Biochemist: This site on a Bacillota phosphoserine phosphatase mixes greasy helical surface with lysines, so a binder must cover hydrocarbon while accommodating charge.

The target: MNVYDFDNTIYRGESGVDLFLYYLKKDPKLLAKIPWGLSAVLKYKAGKMSLEQALENYSGVVEDYCRGIENIDSDVTEFWDNNSRKIKSFYLRQRRDDDVILSACIDVVLEEICKRLNIKNYIASTTDLDSMKLVNFCFRENKVKAFRERYPDAVVENFYTDSYNDQPMIDLAQNAYLVRGDRLVKIK

The starting 68-residue minibinder: MEFSALELFAAALAAAIEEDPEEADRFLDAIYEVTEENGMDPEEYFRRFVERNPEFRELVEEFLRRRR

The two are predicted to dock like this:
Amino acid sequence: MNVYDFDNTIYRGESGVDLFLYYLKKDPKLLAKIPWGLSAVLKYKAGKMSLEQALENYSGVVEDYCRGIENIDSDVTEFWDNNSRKIKSFYLRQRRDDDVILSACIDVVLEEICKRLNIKNYIASTTDLDSMKLVNFCFRENKVKAFRERYPDAVVENFYTDSYNDQPMIDLAQNAYLVRGDRLVKIK
Amino acid sequence: MEFSALELFAAALAAAIEEDPEEADRFLDAIYEVTEENGMDPEEYFRRFVERNPEFRELVEEFLRRRR
């Protein structure tokens, strides 16, 4: 089977950025939270804060905002109405029915676009819809774990990603490609 | 661990800054437009932003220069 990351791989850009921008336009009060969120991300990237510390510092603010979202399903529907055009044509041309989308994207968001595209096999970061908390994070080493839990014996023929953050999945695959815009660069 | 829409924002912005300068510009443009549409002064918003996040001073100043 072939396995694809989602953001910057089959989706042009970052769906997380696009989703935030969608909510920012609906709720300008988010402007007040950006300086704190950005500062945490930079401290994490600079090695001055662990991922756990960043999540602890900002999780309460984020939870409070997410609990105020009345109908996330309706928001996700509208989001994809506006952004589904960003699915890349190279993927649409070469896709197979046994392909797997393997993404850190949250399940509520990934499920809708997969439904629209008739993609049956996908693994996302899972959320508890009542609490809006992340239950399982599909990132880096956790991608391989999540993939093997569902497909214990599958052969990964080709893996497509935009980043070496997916090195554990690159190592698992027979062949791997970096996606740059619409171009594929074989790296394994 | 707890992730949500704002955690997606934080991760996406960090990725955009490191890997895709166009996404960083899209983010700054959106902030500028939303401040303007809501009757706020975008340059004052960014001034306060840089006071709290001085490591972004050059990026923000270059961005504002391009929009003038």

Structural biologist: Every structure and outcome here is computed, with no experiment behind it. Initially, the binder's first helix and the loop before it reach target Leu51, Leu55 and Val62, while its other helices cover the stretch from Phe20 to Leu42.

Biochemist: Is the first candidate, F3M with A5S, a worse binder?

Structural biologist: No, it is predicted to bind far better and becomes the working design. Binder Phe3 gives up a hydrophobic patch around target Leu51 and Leu55, and neither new residue makes steady contact. The pose shifts: binder Ala12 meets target Leu38, and the backbones of Ala15 and Ala16 hydrogen-bond to target Lys45. That reseating may explain the gain.

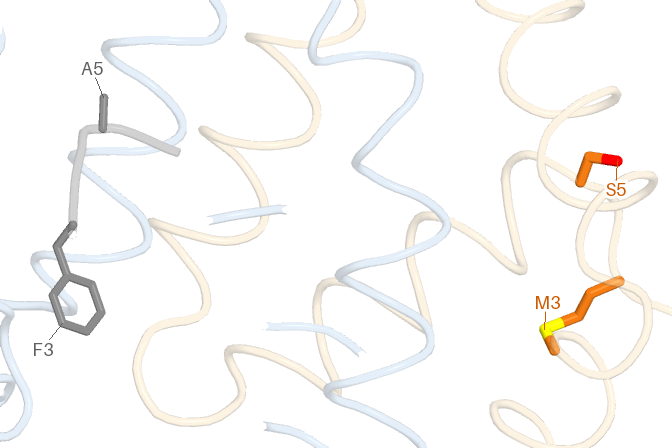
F3M and A5S, with the old binder overlaid on the new pose; close-ups show old side chains gray, new ones orange and target residues blue, though none is near enough here. The close-ups each come from a single predicted structure, whose polar contacts are dashed; the text counts only contacts that most of the models share.

Biochemist: Does A12V with R26K hurt or help?

Structural biologist: It hurts predicted binding badly. On helix 2, binder Lys26 trades arginine's proximity to target Lys86, a like charge, for a salt bridge with Asp18 and contact with Leu21. That sounds attractive, but the pose changes and binder Val12 loses target Leu38.

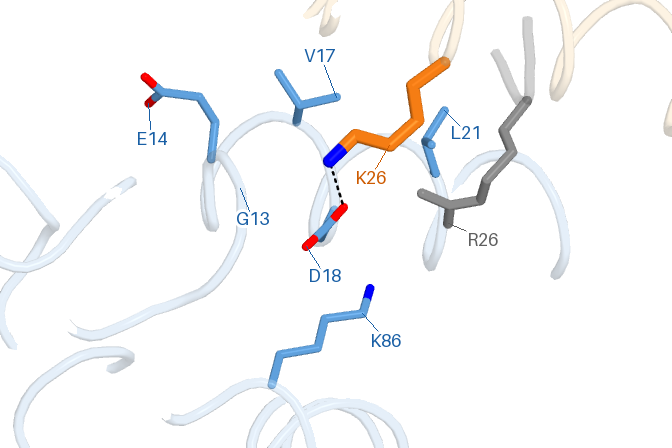
R26K with target Val17, Asp18, Leu21 and Lys86.

Biochemist: Does F9L with A30G compromise binding?

Structural biologist: Yes, the prediction is worse. Binder residue 9 moves from target Ile34 and Leu38 to Phe20, and the shifted pose loses both backbone bonds to Lys45. Residue 30 only grazes the target either way, but glycine may loosen helix 2.

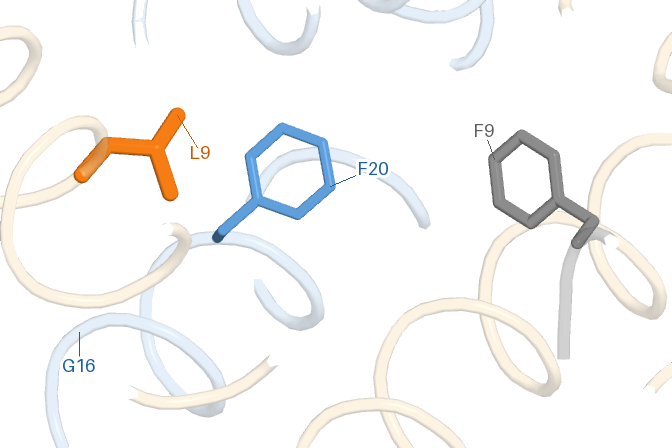
F9L by target Gly16 and Phe20, with the old binder overlaid on the new pose.

Biochemist: Imagine M1G with L8Y. How would affinity compare?

Structural biologist: Expected affinity is much lower, with no reliable pose. Neither original residue, at the binder's tip or in helix 1, touches the target steadily, so contacts don't explain it.

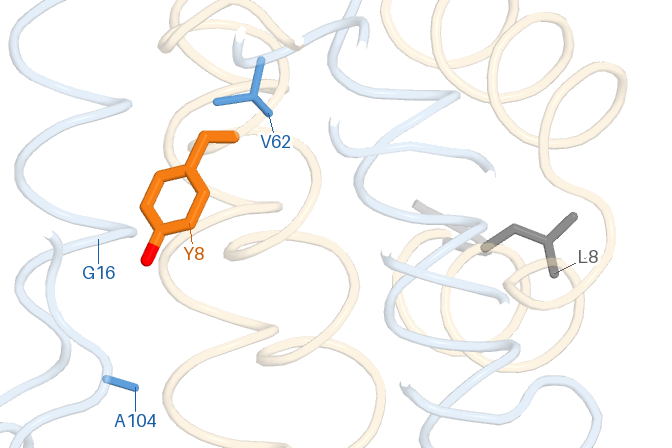
L8Y overlaid on the earlier pose, near target Gly16, Val62 and Ala104.

Biochemist: Your call on A11F with A15D: keep, cut or indifferent?

Structural biologist: Cut; predicted binding worsens. Binder Phe11, like the alanine, finds no steady partner. Asp15 keeps the backbone bond to target Lys45 without adding a salt bridge, and neighboring Ala16 loses its bond, perhaps the main cost.

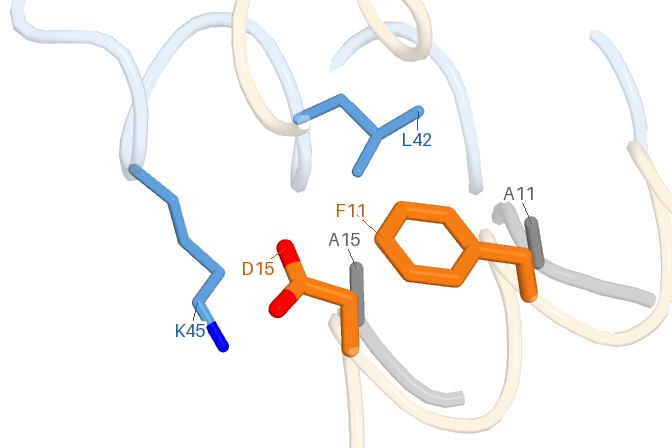
A15D and A11F with target Leu42 and Lys45.

Biochemist: Does it bind better with L59R and E62D?

Structural biologist: No, far worse in the model, which cannot place it confidently. On helix 4, binder Leu59 lies against target Lys43 and Lys48, and Glu62 pairs with Lys48. Arginine probably repels those lysines, while the shorter aspartate may not reach.

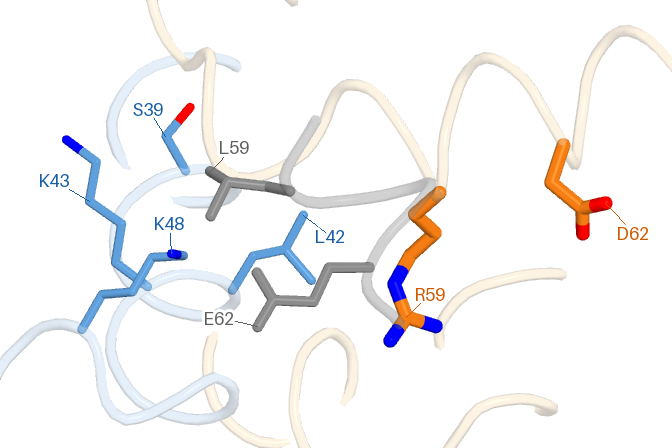
L59R and E62D overlaid on the earlier pose, with target Ser39, Leu42, Lys43 and Lys48.

Biochemist: Is it a worse binder after L13A and D20L?

Structural biologist: Yes, much worse by prediction. Binder Leu13 rests on target Leu38, which alanine scarcely reaches, and the loop's new Leu20 merely brushes target Asn8 and Gly13. The Ala12 contact and both backbone bonds to Lys45 also go, suggesting helix 1 sits less well.

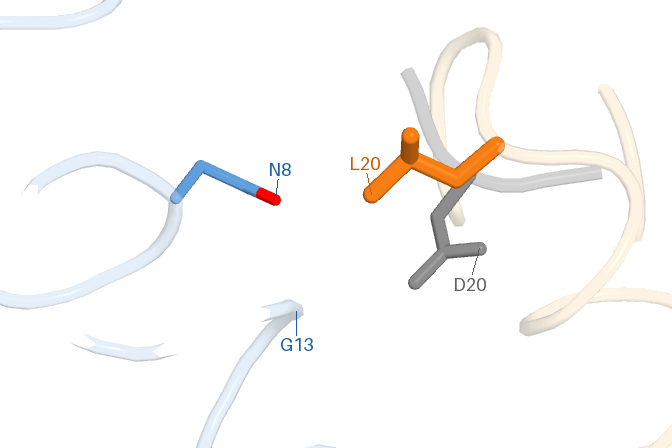
D20L with target Asn8 and Gly13.

Biochemist: Does Y45F with N53K help or hurt?

Structural biologist: It hurts greatly in the prediction, leaving no trustworthy pose. Binder Tyr45, on helix 3, packs against target Leu31 and hydrogen-bonds to its backbone; phenylalanine lacks the hydroxyl for that. Loop residue Asn53 only skims target Pro35 and Ser39, but its mutation may contribute.

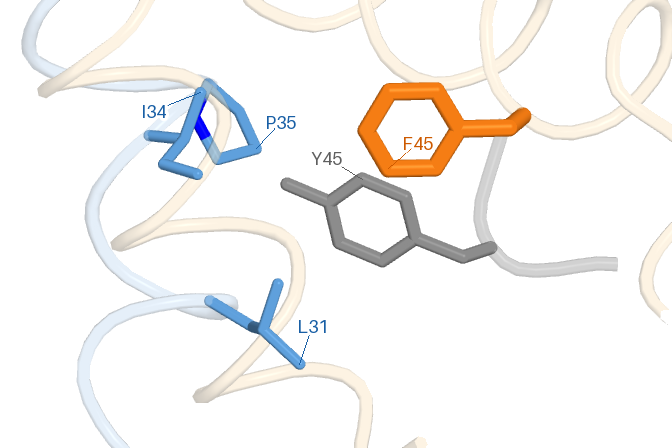
Y45F overlaid on the earlier pose, with target Leu31, Ile34 and Pro35.

Biochemist: Does F9L with I31V compromise binding?

Structural biologist: No, it is a predicted improvement and the new working design. Both side chains shrink and leave target Ile34, with binder Val31 retaining target Leu31. Binder Ala16 and Phe46 gain target Val41 and Pro35, although a salt bridge to Lys86 and a contact with Leu42 go. Less bulk may let the helices settle. Since F9L fares worse alongside A30G, its partner evidently matters.

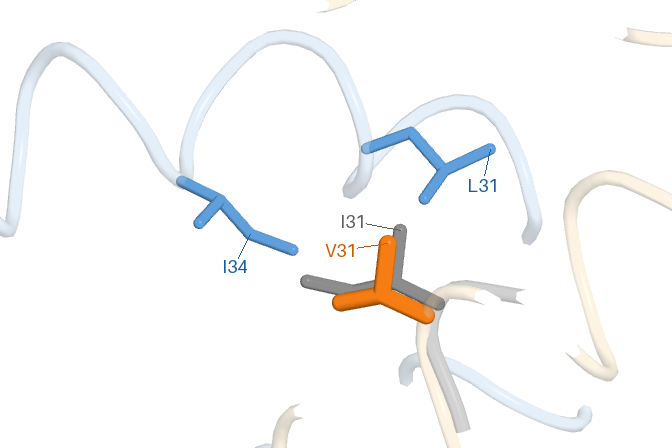
I31V with target Leu31 and Ile34.

Biochemist: Suppose only A12R and R26K differ from that design. How does affinity compare?

Structural biologist: It is predicted to be far lower, without a dependable pose. Binder Ala12 sits against target Leu38, an awkward place for a long, charged arginine, while Lys26 keeps a positive charge where Arg26 neighbors target Lys86. Both candidates enlarging residue 12 also carry R26K, so the blame cannot be separated.

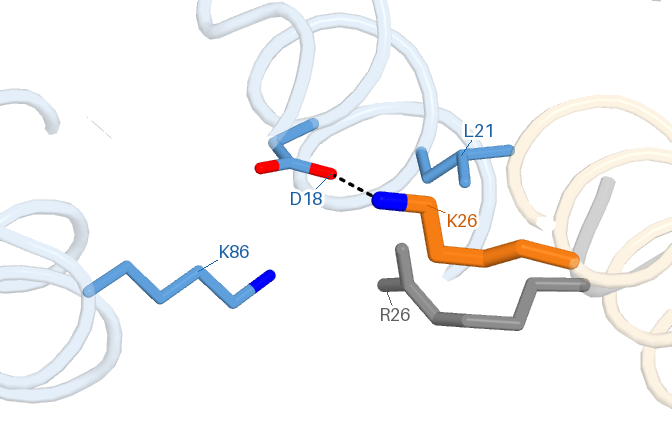
R26K with target Asp18, Leu21 and Lys86.

Biochemist: Keep or cut F27Y with F49Y?

Structural biologist: Cut; modelled binding falls sharply and the pose is uncertain. Binder Phe27 nestles among target Val17, Phe20, Leu21 and Ile34, and Phe49 covers Pro35. The added hydroxyls probably face nonpolar surroundings that cannot repay their lost water.

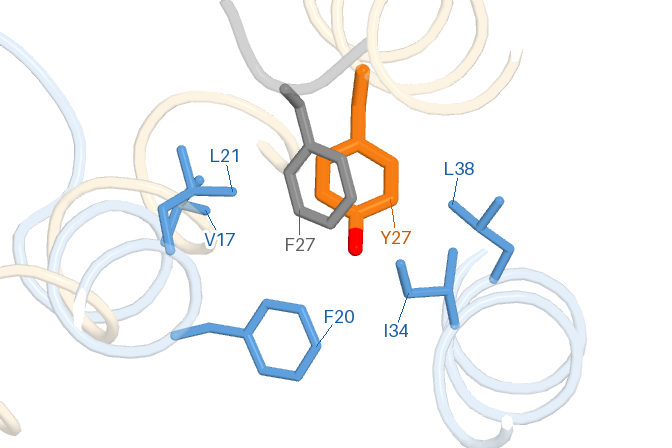
F27Y overlaid on the earlier pose, with target Val17, Phe20, Leu21, Ile34 and Leu38.

Biochemist: Is binding better with V34S and E62T?

Structural biologist: No, it is predicted to be far worse, with no settled pose. Binder Val34 fits among target Leu24, Lys25, Pro28 and Leu31, where serine offers little hydrocarbon. Thr62 also lacks the charge to pair with target Lys48. Either loss could matter.

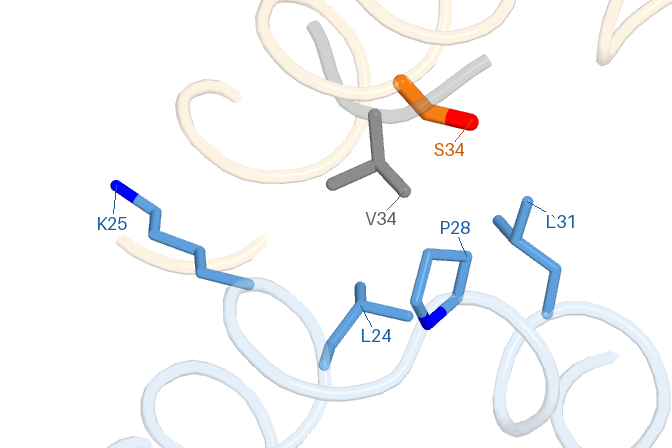
V34S overlaid on the earlier pose, with target Leu24, Lys25, Pro28 and Leu31.

Biochemist: Do L9Q and L13F make a worse binder?

Structural biologist: Yes, far worse as modelled. Binder Phe13 keeps target Leu38 and adds Ile34, but polar Gln9 loses leucine's light touch on Leu38, and binder Ile17 leaves target Val17. The larger ring may disturb the seating of helix 1.

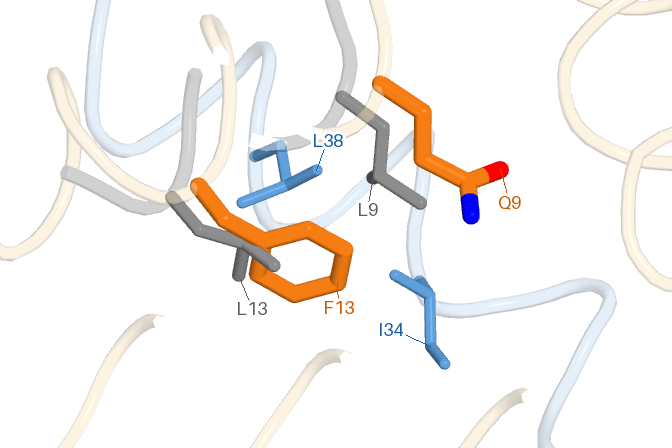
L13F and L9Q with target Ile34 and Leu38.

Biochemist: Does L13A with F63I hurt or help?

Structural biologist: It hurts predicted binding. Binder Phe63 spans target Leu42, Lys45 and Ala46, whereas isoleucine holds none of them. The pose changes, with binder Ala13 meeting target Val17 instead of Leu38. Both smaller residues plausibly give up useful packing.

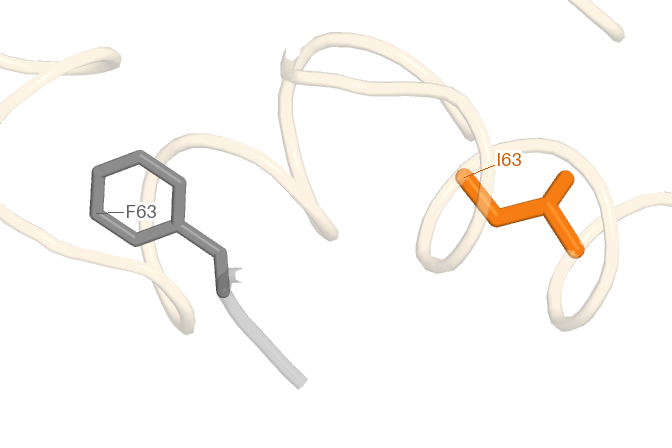
F63I, with the old binder overlaid on the new pose and no target residue close enough to draw.

Biochemist: Does F27L with F63Y compromise binding?

Structural biologist: Yes, severely in the prediction, and no convincing pose emerges. Binder Leu27 may underfill the hollow by target Phe20 and Ile34, while Tyr63 brings a hydroxyl toward the patch around target Leu42. Nonpolar rings seem to suit both positions.

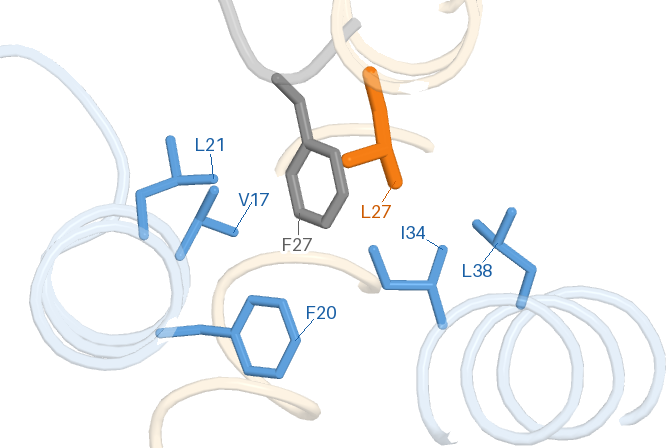
F27L overlaid on the earlier pose, with target Val17, Phe20, Leu21, Ile34 and Leu38.

Biochemist: Picture L8Y with E37R. How would affinity compare?

Structural biologist: Predicted affinity is higher, so both mutations stay. Neither position, in helix 1 or helix 2, touches the target steadily before or after, so contacts leave the gain unexplained. L8Y is evidently tolerated here, despite its poor showing with M1G in an earlier design.

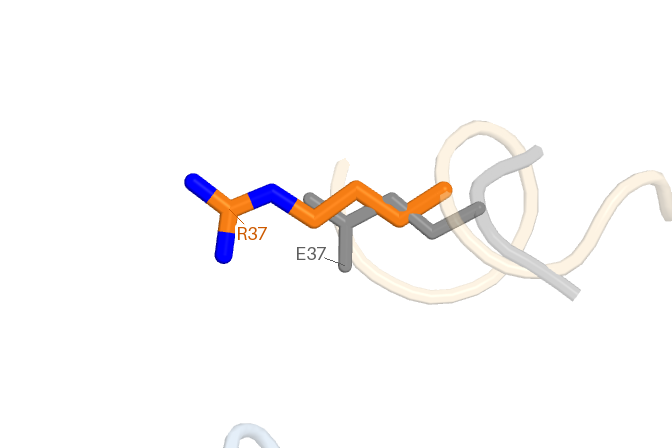
E37R, with no target residue close enough to draw.

Biochemist: Which design is best overall?

Structural biologist: That one, carrying F3M, A5S, L8Y, F9L, I31V and E37R. It has a confidently modelled interface and is predicted to bind far better than the start.

Its sequence: MEMSSLEYLAAALAAAIEEDPEEADRFLDAVYEVTERNGMDPEEYFRRFVERNPEFRELVEEFLRRRR

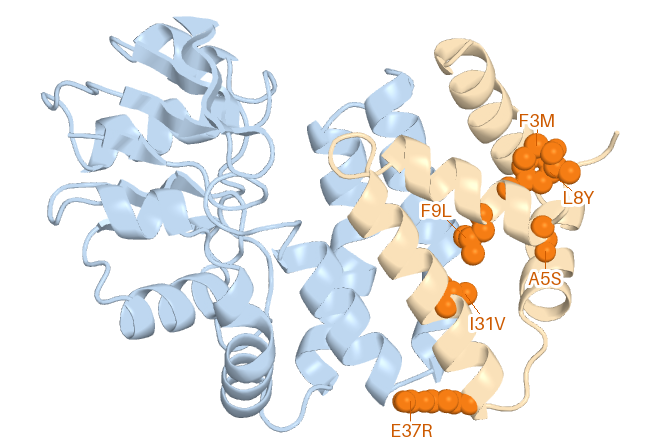
The final complex, with the target pale blue, the binder pale orange and side chains differing from the start as orange spheres.

Biochemist: So what does this target want from a binder?

Structural biologist: The predictions favor a hydrophobic center: binder Phe27 against target Val17, Phe20, Leu21 and Ile34, Val34 by Leu24 and Pro28, Phe49 on Pro35, and Phe63 on Leu42. Helix 1 seems best with small Ala12 and medium-sized Leu13 on target Leu38, and the backbones of Ala15 and Ala16 bonded to Lys45. Binder Tyr45 supplies a hydroxyl to the target backbone, now at Ala32. Around the edge, binder Glu18, Glu55 and Glu62 pair with target Lys45, Lys43 and Lys48, while Leu59 lies along the last two.

They disfavor new polar groups in the hydrophobic patches, positive charge at 59, and size changes at 12, 13, 27 or 63. Because mutations come in pairs, these preferences are inferences. Extra contacts alone are no guide: two of the favored candidates shed direct contacts, and the third changes residues that have no steady ones.